A tryptophan stands out from a helix near the C-terminus of a bacterial CoA-binding protein, beside a surface of strands and loops. This protein is the target, and the binder is a nanobody of 117 residues. Nothing here has been tested at the bench: the structures and all changes in binding are computed.

The target sequence: MGAKGPQTRIAVVGASTNPEKYGNIIVNNLKSKGYTVYPVNPKAKEIAGLRVYPSLAEVPRPVDVVNVVTPPPVSLKVLEEADRLGFPLIWFQEGSFDDKVLELLEKTRIEGIVEACIMVVTSWEGLPD

The starting nanobody: DVQLVESGGGVVQPGGSLRLSCVASGYISSINIMGWYRQAPGKEREKVAHIITRVLELYADSAKGRFTISRDESKNTVYLQMNSLRPEDTAAYYCRARELSPKKGYWGQGTLVTVSS

Folding the sequences together gives this model.
Amino acid sequence: MGAKGPQTRIAVVGASTNPEKYGNIIVNNLKSKGYTVYPVNPKAKEIAGLRVYPSLAEVPRPVDVVNVVTPPPVSLKVLEEADRLGFPLIWFQEGSFDDKVLELLEKTRIEGIVEACIMVVTSWEGLPD
Amino acid sequence: DVQLVESGGGVVQPGGSLRLSCVASGYISSINIMGWYRQAPGKEREKVAHIITRVLELYADSAKGRFTISRDESKNTVYLQMNSLRPEDTAAYYCRARELSPKKGYWGQGTLVTVSS
């Protein structure tokens, strides 16, 4: 039995094949930290050597964190889907939410994180005091 | 406001174990990060372990493999299970809770851990 590597499973919605986009940077960063990462993108087949899922519905369960790096109108639809599917935690990256997203989040049972970068908060040096 | 109360400190021999508890009261629904810091006499306070929500655990190098942080299902309580304790783990241990938006932080009063023969 391996005791190494995080047990946390993270879906990254808005994952990208473009290395200059946060959707690629986040996937690589979380993978390098040893998390189980499920990139979500409607078209790509592989990102950072990982299998890509076309939607949240197709991501293997359980998922501990849904990390969202999409424009707010897309994020709103992602939130609606996450609520319907019963995901427990959603984490919106900077620029990925607006007032409509926040208003809907308050009406769901989903725990939400906003205004924080998952890459920073999951690094020891970036953890806020 | 949030109030934090630690317990579980004490005196233990090297190689022993202790479990620290920190109970949060007040408005805790926005508390995203809970964790433990420690301060030995004459030293700066240092991070020991943090847990983001209930799922993302981070540890200082000195704690990895020996300490385990967890948070109960209700999110009212965070624990630090400390195994294989060493004299250099002797310190006051402080619970820390924080909100990420808006950024706010709360400290407990501390609980003393002494590891000696």
């Amino acid at each position: 039995m391996g005791a190494k590597g995080p047990q946390t499973r993270i879906a990254v919605v808005g994952a990208s094949t473009n290395p200059e986009k946060y959707g690629n940077i986040i996937v690589n960063n979380l993978k390098s930290k040893g998390y189980t990462v499920y990139p979500v993108n409607p078209k790509a087949k592989e990102i950072a050597g990982l299998r890509v899922y076309p939607s949240l519905a197709e991501v293997p369960r359980p998922v501990d964190v849904v990390n969202v790096v999409t424009p707010p109108p897309v994020s709103l639809k992602v939130l609606e889907e996450a609520d319907r599917l019963g995901f427990p935690l959603i984490w919106f990256q900077e620029g990925s939410f607006d007032d409509k997203v926040l208003e809907l989040l308050e009406k769901t049972r989903i725990e939400g994180i906003v205004e924080a970068c998952i890459m920073v908060v999951t690094s020891w040096e970036g953890l806020p005091d | 406001d949030v109030q934090l109360v630690e317990s579980g400190g004490g005196v233990v021999q090297p190689g022993g174990s202790l479990r620290l508890s920190c109970v949060a009261s007040g408005y805790i629904s926005s508390i995203n990060i809970m964790g433990w810091y420690r301060q030995a006499p004459g030293k700066e306070r240092e991070k020991v372990a943090h847990i983001i929500t209930r799922v993302l655990e981070l540890y200082a190098d000195s704690a990895k493999g020996r300490f385990t942080i967890s948070r109960d299902e209700s999110k009212n309580t965070v624990y630090l299970q400390m195994n294989s304790l060493r004299p250099e783990d002797t310190a006051a241990y402080y619970c820390r809770a924080r909100e990420l938006s808006p950024k706010k932080g709360y400290w407990g009063q501390g609980t003393l851990v002494t590891v000696s023969s």

Residues are numbered sequentially along each chain, without an antibody numbering scheme. At the start, the target's Trp124 lies against binder Lys47, His50, Leu58 and Ala60. The binder's CDR2 loop also spans target Thr8, Trp91 and Thr122, while CDR3 reaches target Glu115, Pro128 and Asp129. Each trial is built on and compared with the baseline, the best design so far.

Trial 1 puts phenylalanine in place of Leu56 in CDR2 and lysine in place of Ser101 in CDR3, and is predicted to improve binding. The ring keeps leucine's contacts with target Thr8, Tyr35, Trp91 and Thr122 and adds Ile10, Val65 and Ile118, apparently filling a hydrophobic pocket more fully. Lysine exchanges serine's hydrogen bond to target Glu115 for a salt bridge. Either substitution could be responsible, and both enter the baseline.

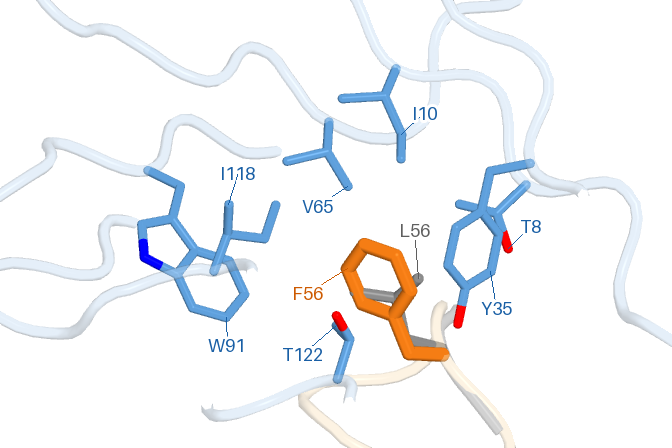
Phenylalanine (orange) in place of Leu56 (gray), with target residues in blue, including Ile10, Tyr35 and Trp91. These views use one predicted model apiece and draw its polar contacts as dashes; a bond that most other predictions lack is treated as absent in the text.

In trial 2, valine in place of Leu58 in CDR2 is predicted to impair binding. The shorter side chain still meets target Thr122 and Trp124 but misses Ser123, and binder Thr53 loses target Leu89. Reduced packing may explain the loss in this particular baseline, which keeps its leucine.

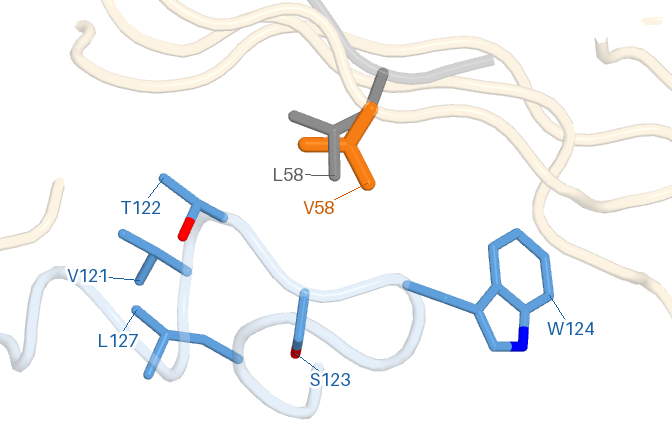
Valine in place of Leu58, beside target Thr122, Ser123 and Trp124.

Trial 3 combines methionine in place of Phe56 with alanine in place of Arg98 in CDR3, for a large predicted loss. Methionine gives up the ring's contacts with target Ile10, Trp91 and Ile118. Alanine still touches target Pro128 but cannot make arginine's hydrogen bond to its backbone. The two costs cannot be separated, and neither substitution is kept.

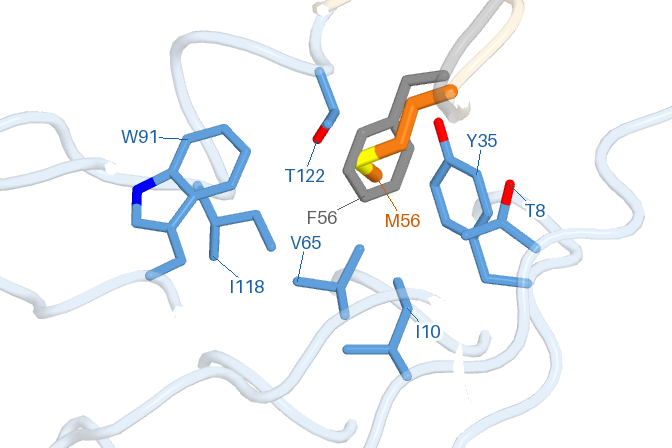
Methionine in place of Phe56, among target Ile10, Trp91 and Ile118.

With leucine in place of Ile52 and arginine in place of Tyr59, both in CDR2, trial 4 is predicted to destabilize the complex greatly. Leucine retains target Trp91 and Val121 but loses Thr122, and neighboring binder Thr53 parts from target Leu89, Glu111 and Ile113. Position 59 only grazes target Trp124 before and after. The pair may disturb how the loop sits, and is discarded.

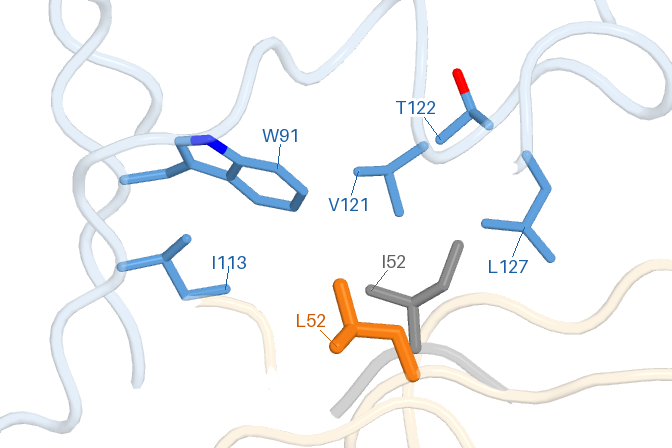
Leucine in place of Ile52, near target Trp91, Val121 and Thr122.

Trial 5, with leucine in place of Asn32 in CDR1 and valine in place of Ile52, gives a predicted gain. Asparagine hardly reaches target Ile113, whereas leucine rests against it, a natural match of nonpolar side chains. Valine keeps target Trp91 and Val121 while giving up Thr122, so that contact seems dispensable. The substitutions join the baseline together, their separate shares unknown.

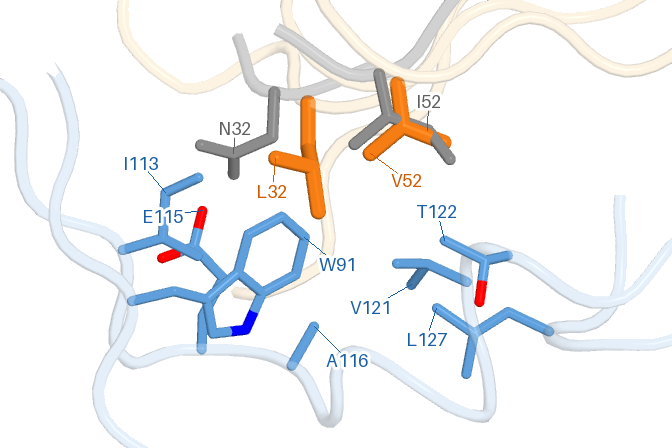
Leucine in place of Asn32 and valine in place of Ile52, with target Trp91, Ile113 and Val121.

Leucine in place of Phe56 and proline in place of Glu57, in trial 6, are predicted to impair binding severely. Leucine falls short of target Ile10 and Val65, and proline loses glutamate's contact with target Pro6. Binder Val55 also leaves target Val65 and Leu89. An underfilled pocket and a constrained CDR2 backbone are both plausible causes. The baseline stands.

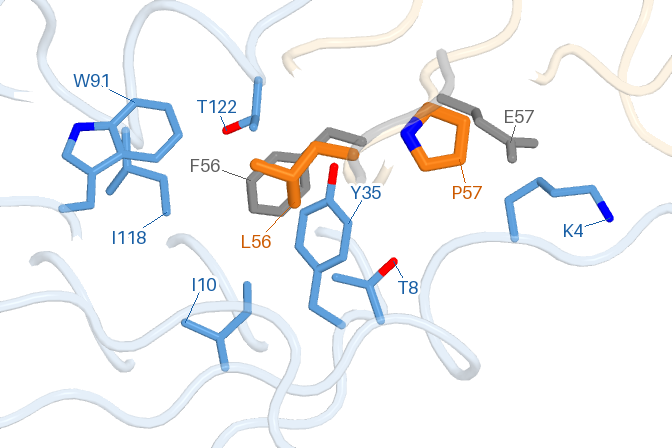
Leucine in place of Phe56 and proline in place of Glu57, near target Thr8, Ile10 and Tyr35.

Trial 7 tests serine in place of Phe56 alone, and the result is a predicted loss. The small polar side chain merely brushes target Lys4, Tyr35 and Thr122. The binder shifts, and its Glu57 forms a backbone hydrogen bond with target Lys4, which may partly offset the vacated pocket. Phenylalanine stays.

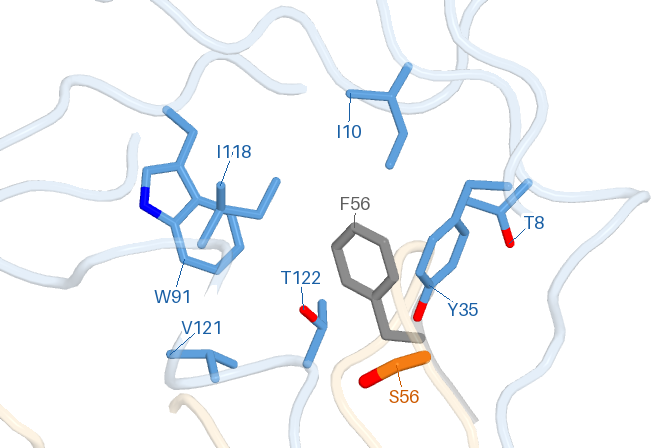
Serine in place of Phe56, with target Tyr35, Trp91 and Thr122.

Serine in place of Leu58, in trial 8, is predicted to destabilize the complex markedly. It keeps target Trp124 but loses Thr122 and Ser123, while binder Val55 and Phe56 shed some packing too. Serine probably offers too little nonpolar surface here, and is not adopted.

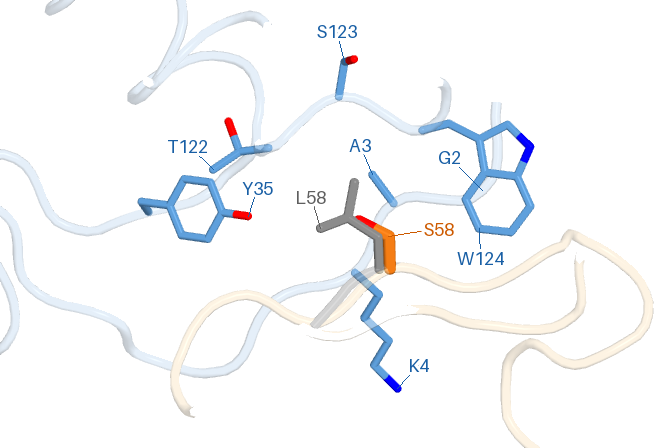
Serine in place of Leu58, beside target Thr122, Ser123 and Trp124.

In trial 9, phenylalanine in place of Leu100 in CDR3 leaves predicted binding about the same. The ring adds target Val121 to leucine's contacts with Glu115, Ala116 and Leu127. Extra contact need not bring a benefit, and the baseline retains leucine.

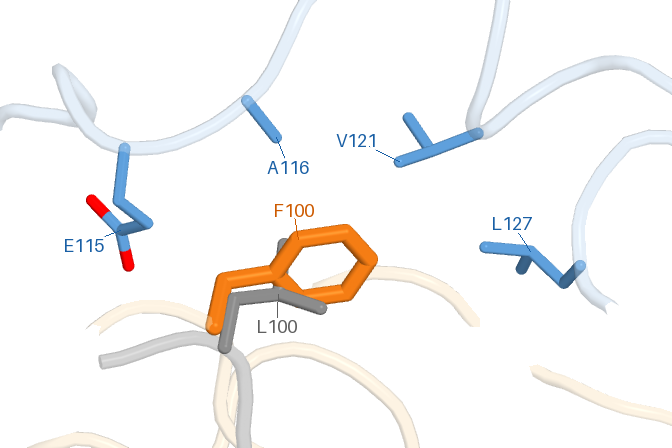
Phenylalanine in place of Leu100, with target Glu115, Ala116, Val121 and Leu127.

Trial 10 places phenylalanine in place of Val55 in CDR2 and leucine in place of Arg98, and is predicted to stabilize the complex. Phenylalanine preserves the backbone hydrogen bond to target Thr8 and the packing against Val65 and Leu89, and extends to Asp64. Leucine lies against target Pro128, giving up arginine's hydrogen bond there and its salt bridge to Asp129. Added packing may outweigh those polar bonds. Both substitutions are carried forward.

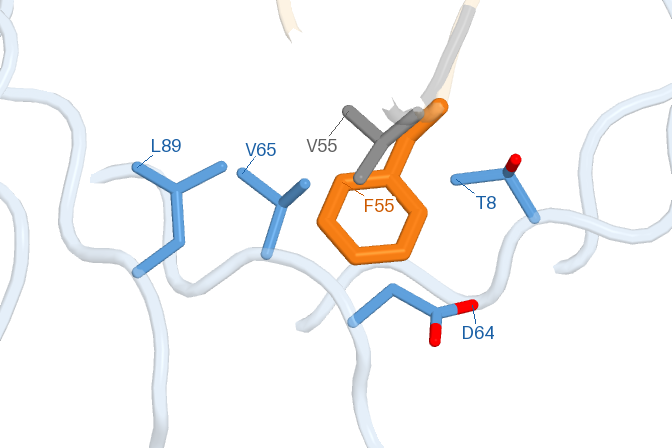
Phenylalanine in place of Val55, with target Thr8, Asp64, Val65 and Leu89.

Tyrosine in place of Phe56, in trial 11, brings a large predicted loss. The complex cannot be modelled reliably, so there are no new contacts to read. Tyrosine adds only a hydroxyl, which suggests that the pocket lacks either room or a polar partner for it. The baseline is unchanged.

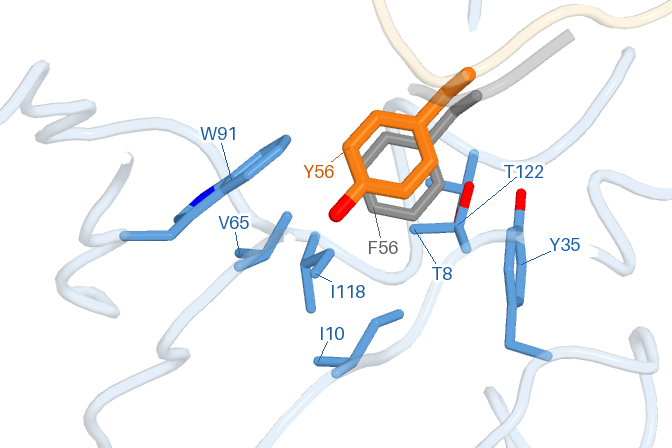
Tyrosine in place of Phe56, with target Ile10, Val65 and Trp91.

Trial 12 pairs histidine in place of Leu58 with serine in place of Lys101, and is predicted to impair binding. Histidine keeps leucine's contacts and adds hydrogen bonds to the backbone of target Thr122 and Ser123. Serine touches target Glu115, as lysine does in this baseline. The contacts do not explain the loss, and the pair is dropped.

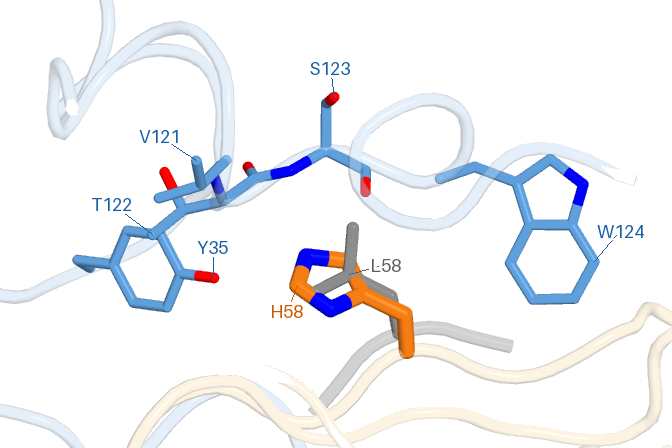
Histidine in place of Leu58, beside target Thr122, Ser123 and Trp124.

With isoleucine in place of Phe55 and glycine in place of Leu100, trial 13 is predicted to be roughly neutral. Isoleucine meets target Thr8 and Asp64 but loses Val65, Leu89 and the backbone hydrogen bond, and glycine scarcely reaches target Glu115. New hydrogen bonds from binder Tyr37 and Lys47 to the target's tail may compensate. Neither substitution is retained.

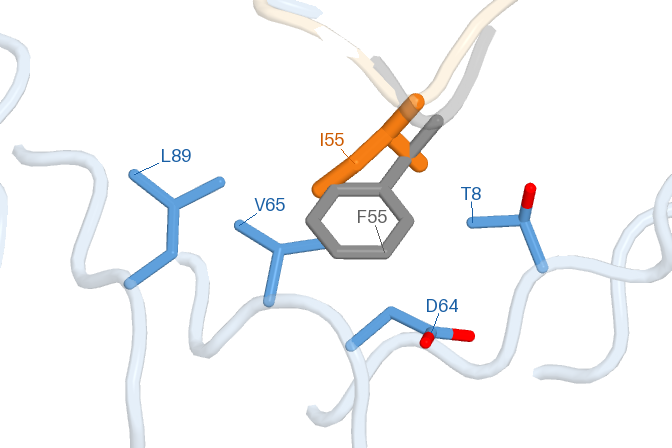
Isoleucine in place of Phe55, with target Thr8, Asp64, Val65 and Leu89.

In trial 14, leucine in place of Phe56 and glutamate in place of Leu58 produce a large predicted loss. Leucine gains target Ile118 but loses Thr8 and Val65. Glutamate hydrogen-bonds to target Tyr35 and lets go of Ser123. That bond may not repay the cost of partly burying a charge, although the missing ring could matter as much. Both are set aside.

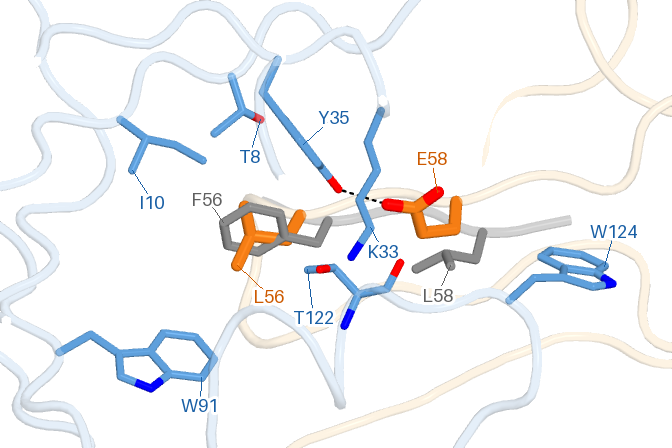
Leucine in place of Phe56 and glutamate in place of Leu58, near target Tyr35, Trp91 and Trp124.

Trial 15, tyrosine in place of Leu58, is predicted to impair binding sharply. Tyrosine keeps the old contacts, reaches target Ala3, and hydrogen-bonds to Tyr35 and the Thr122 backbone. These additions do not account for the result, though a bulky ring may fit only with strain. Leucine remains.

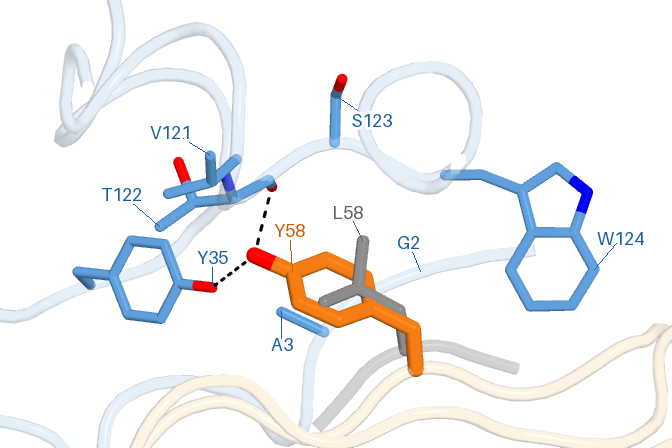
Tyrosine in place of Leu58, with target Ala3, Tyr35, Thr122 and Trp124.

Proline in place of Val52 and phenylalanine in place of Leu58, in trial 16, are predicted to destabilize the complex. Proline holds target Val121 but loses Trp91, while phenylalanine meets the same residues as leucine. Binder Leu32 also loses target Ile113, and binder Lys75 its salt bridge to target Glu111. Either substitution could be the cause, and neither is kept.

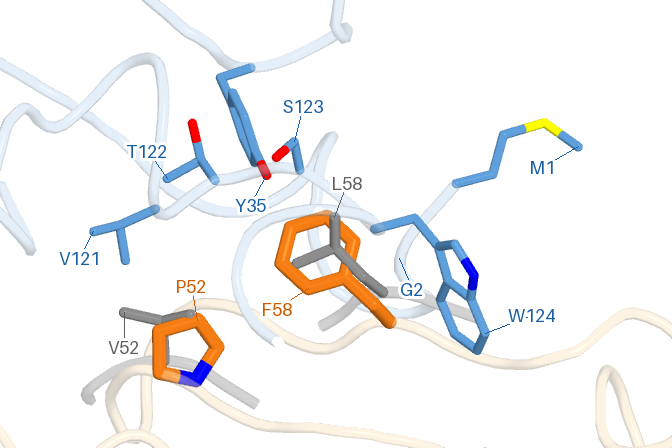
Proline in place of Val52 and phenylalanine in place of Leu58, with target Val121, Thr122 and Trp124.

Trial 17 introduces tryptophan in place of Phe56 and valine in place of Tyr59, with a large predicted loss. No trustworthy arrangement of the two proteins emerges. Since binder Tyr59 only skims the target, an oversized ring at 56 is a reasonable but unproven explanation. The baseline holds.

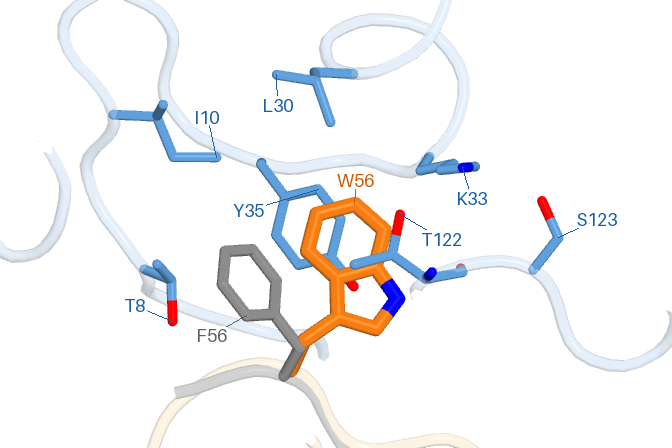
Tryptophan in place of Phe56, laid onto the earlier design's pose, near target Ile10, Leu30 and Tyr35.

In trial 18, valine in place of Leu58 is tried again and is predicted to improve binding. As in trial 2, it keeps target Thr122 and Trp124 and loses Ser123. This time, however, the binder's framework engages the target's tail more closely: its Tyr37 meets target Leu127 and hydrogen-bonds to the Pro128 backbone, and its Lys47 bonds to the backbone of target Leu127. The intervening substitutions at 32, 52, 55 and 98 may let the binder settle differently. Valine enters the baseline.

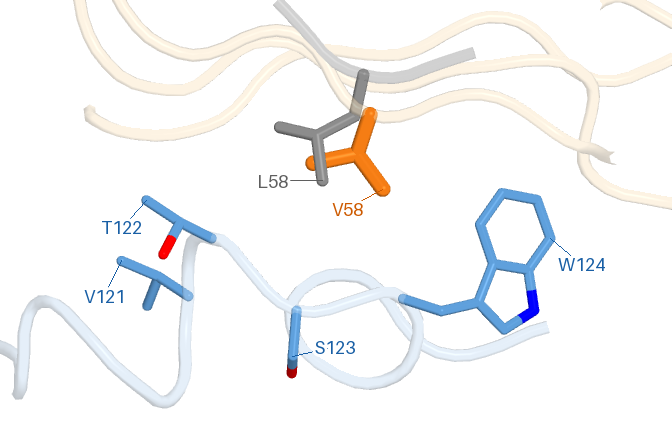
Valine in place of Leu58, with target Val121, Thr122, Ser123 and Trp124.

This design is the best overall, with a confidently modelled interface and predicted binding far better than at the start. It carries the new residues Leu32, Val52, Phe55, Phe56, Val58, Leu98 and Lys101.

Its sequence: DVQLVESGGGVVQPGGSLRLSCVASGYISSILIMGWYRQAPGKEREKVAHIVTRFFEVYADSAKGRFTISRDESKNTVYLQMNSLRPEDTAAYYCRALELKPKKGYWGQGTLVTVSS

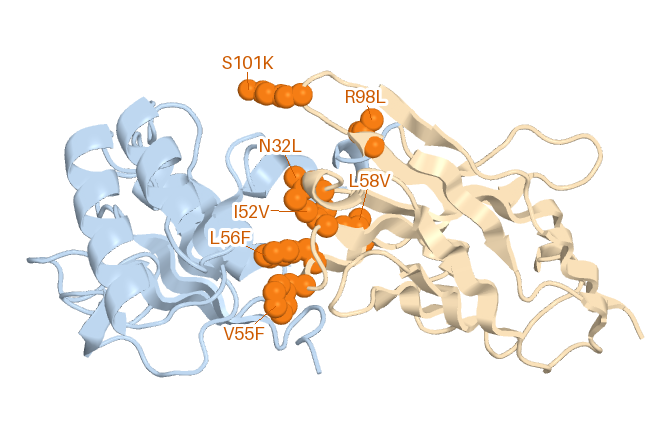
The final complex, with the target pale blue, the binder pale orange and side chains that differ from the start as orange spheres.

The predictions favor a binder anchored by a hydrophobic CDR2. The clearest preference is for phenylalanine at 56, in the pocket lined by target Ile10, Tyr35, Val65 and Trp91. Serine and tyrosine each bring a predicted loss there, as do pairs containing leucine, methionine or tryptophan. Position 58 calls for a modest aliphatic side chain against target Thr122 and Trp124, either leucine or valine according to the surrounding sequence. Polar, charged and aromatic residues there are best avoided, even when they add hydrogen bonds, and both designs with a new proline in CDR2 fare poorly.

On the weaker evidence of paired substitutions, the predictions also favor leucine at 32 against target Ile113, valine at 52 against target Trp91 and Val121, and a sizeable nonpolar residue at 55. Position 100 appears tolerant, and 98 need not be charged. Around this core, the favored design holds the backbone of the target's C-terminal stretch through hydrogen bonds from binder Tyr37, Lys47, His50 and Arg96.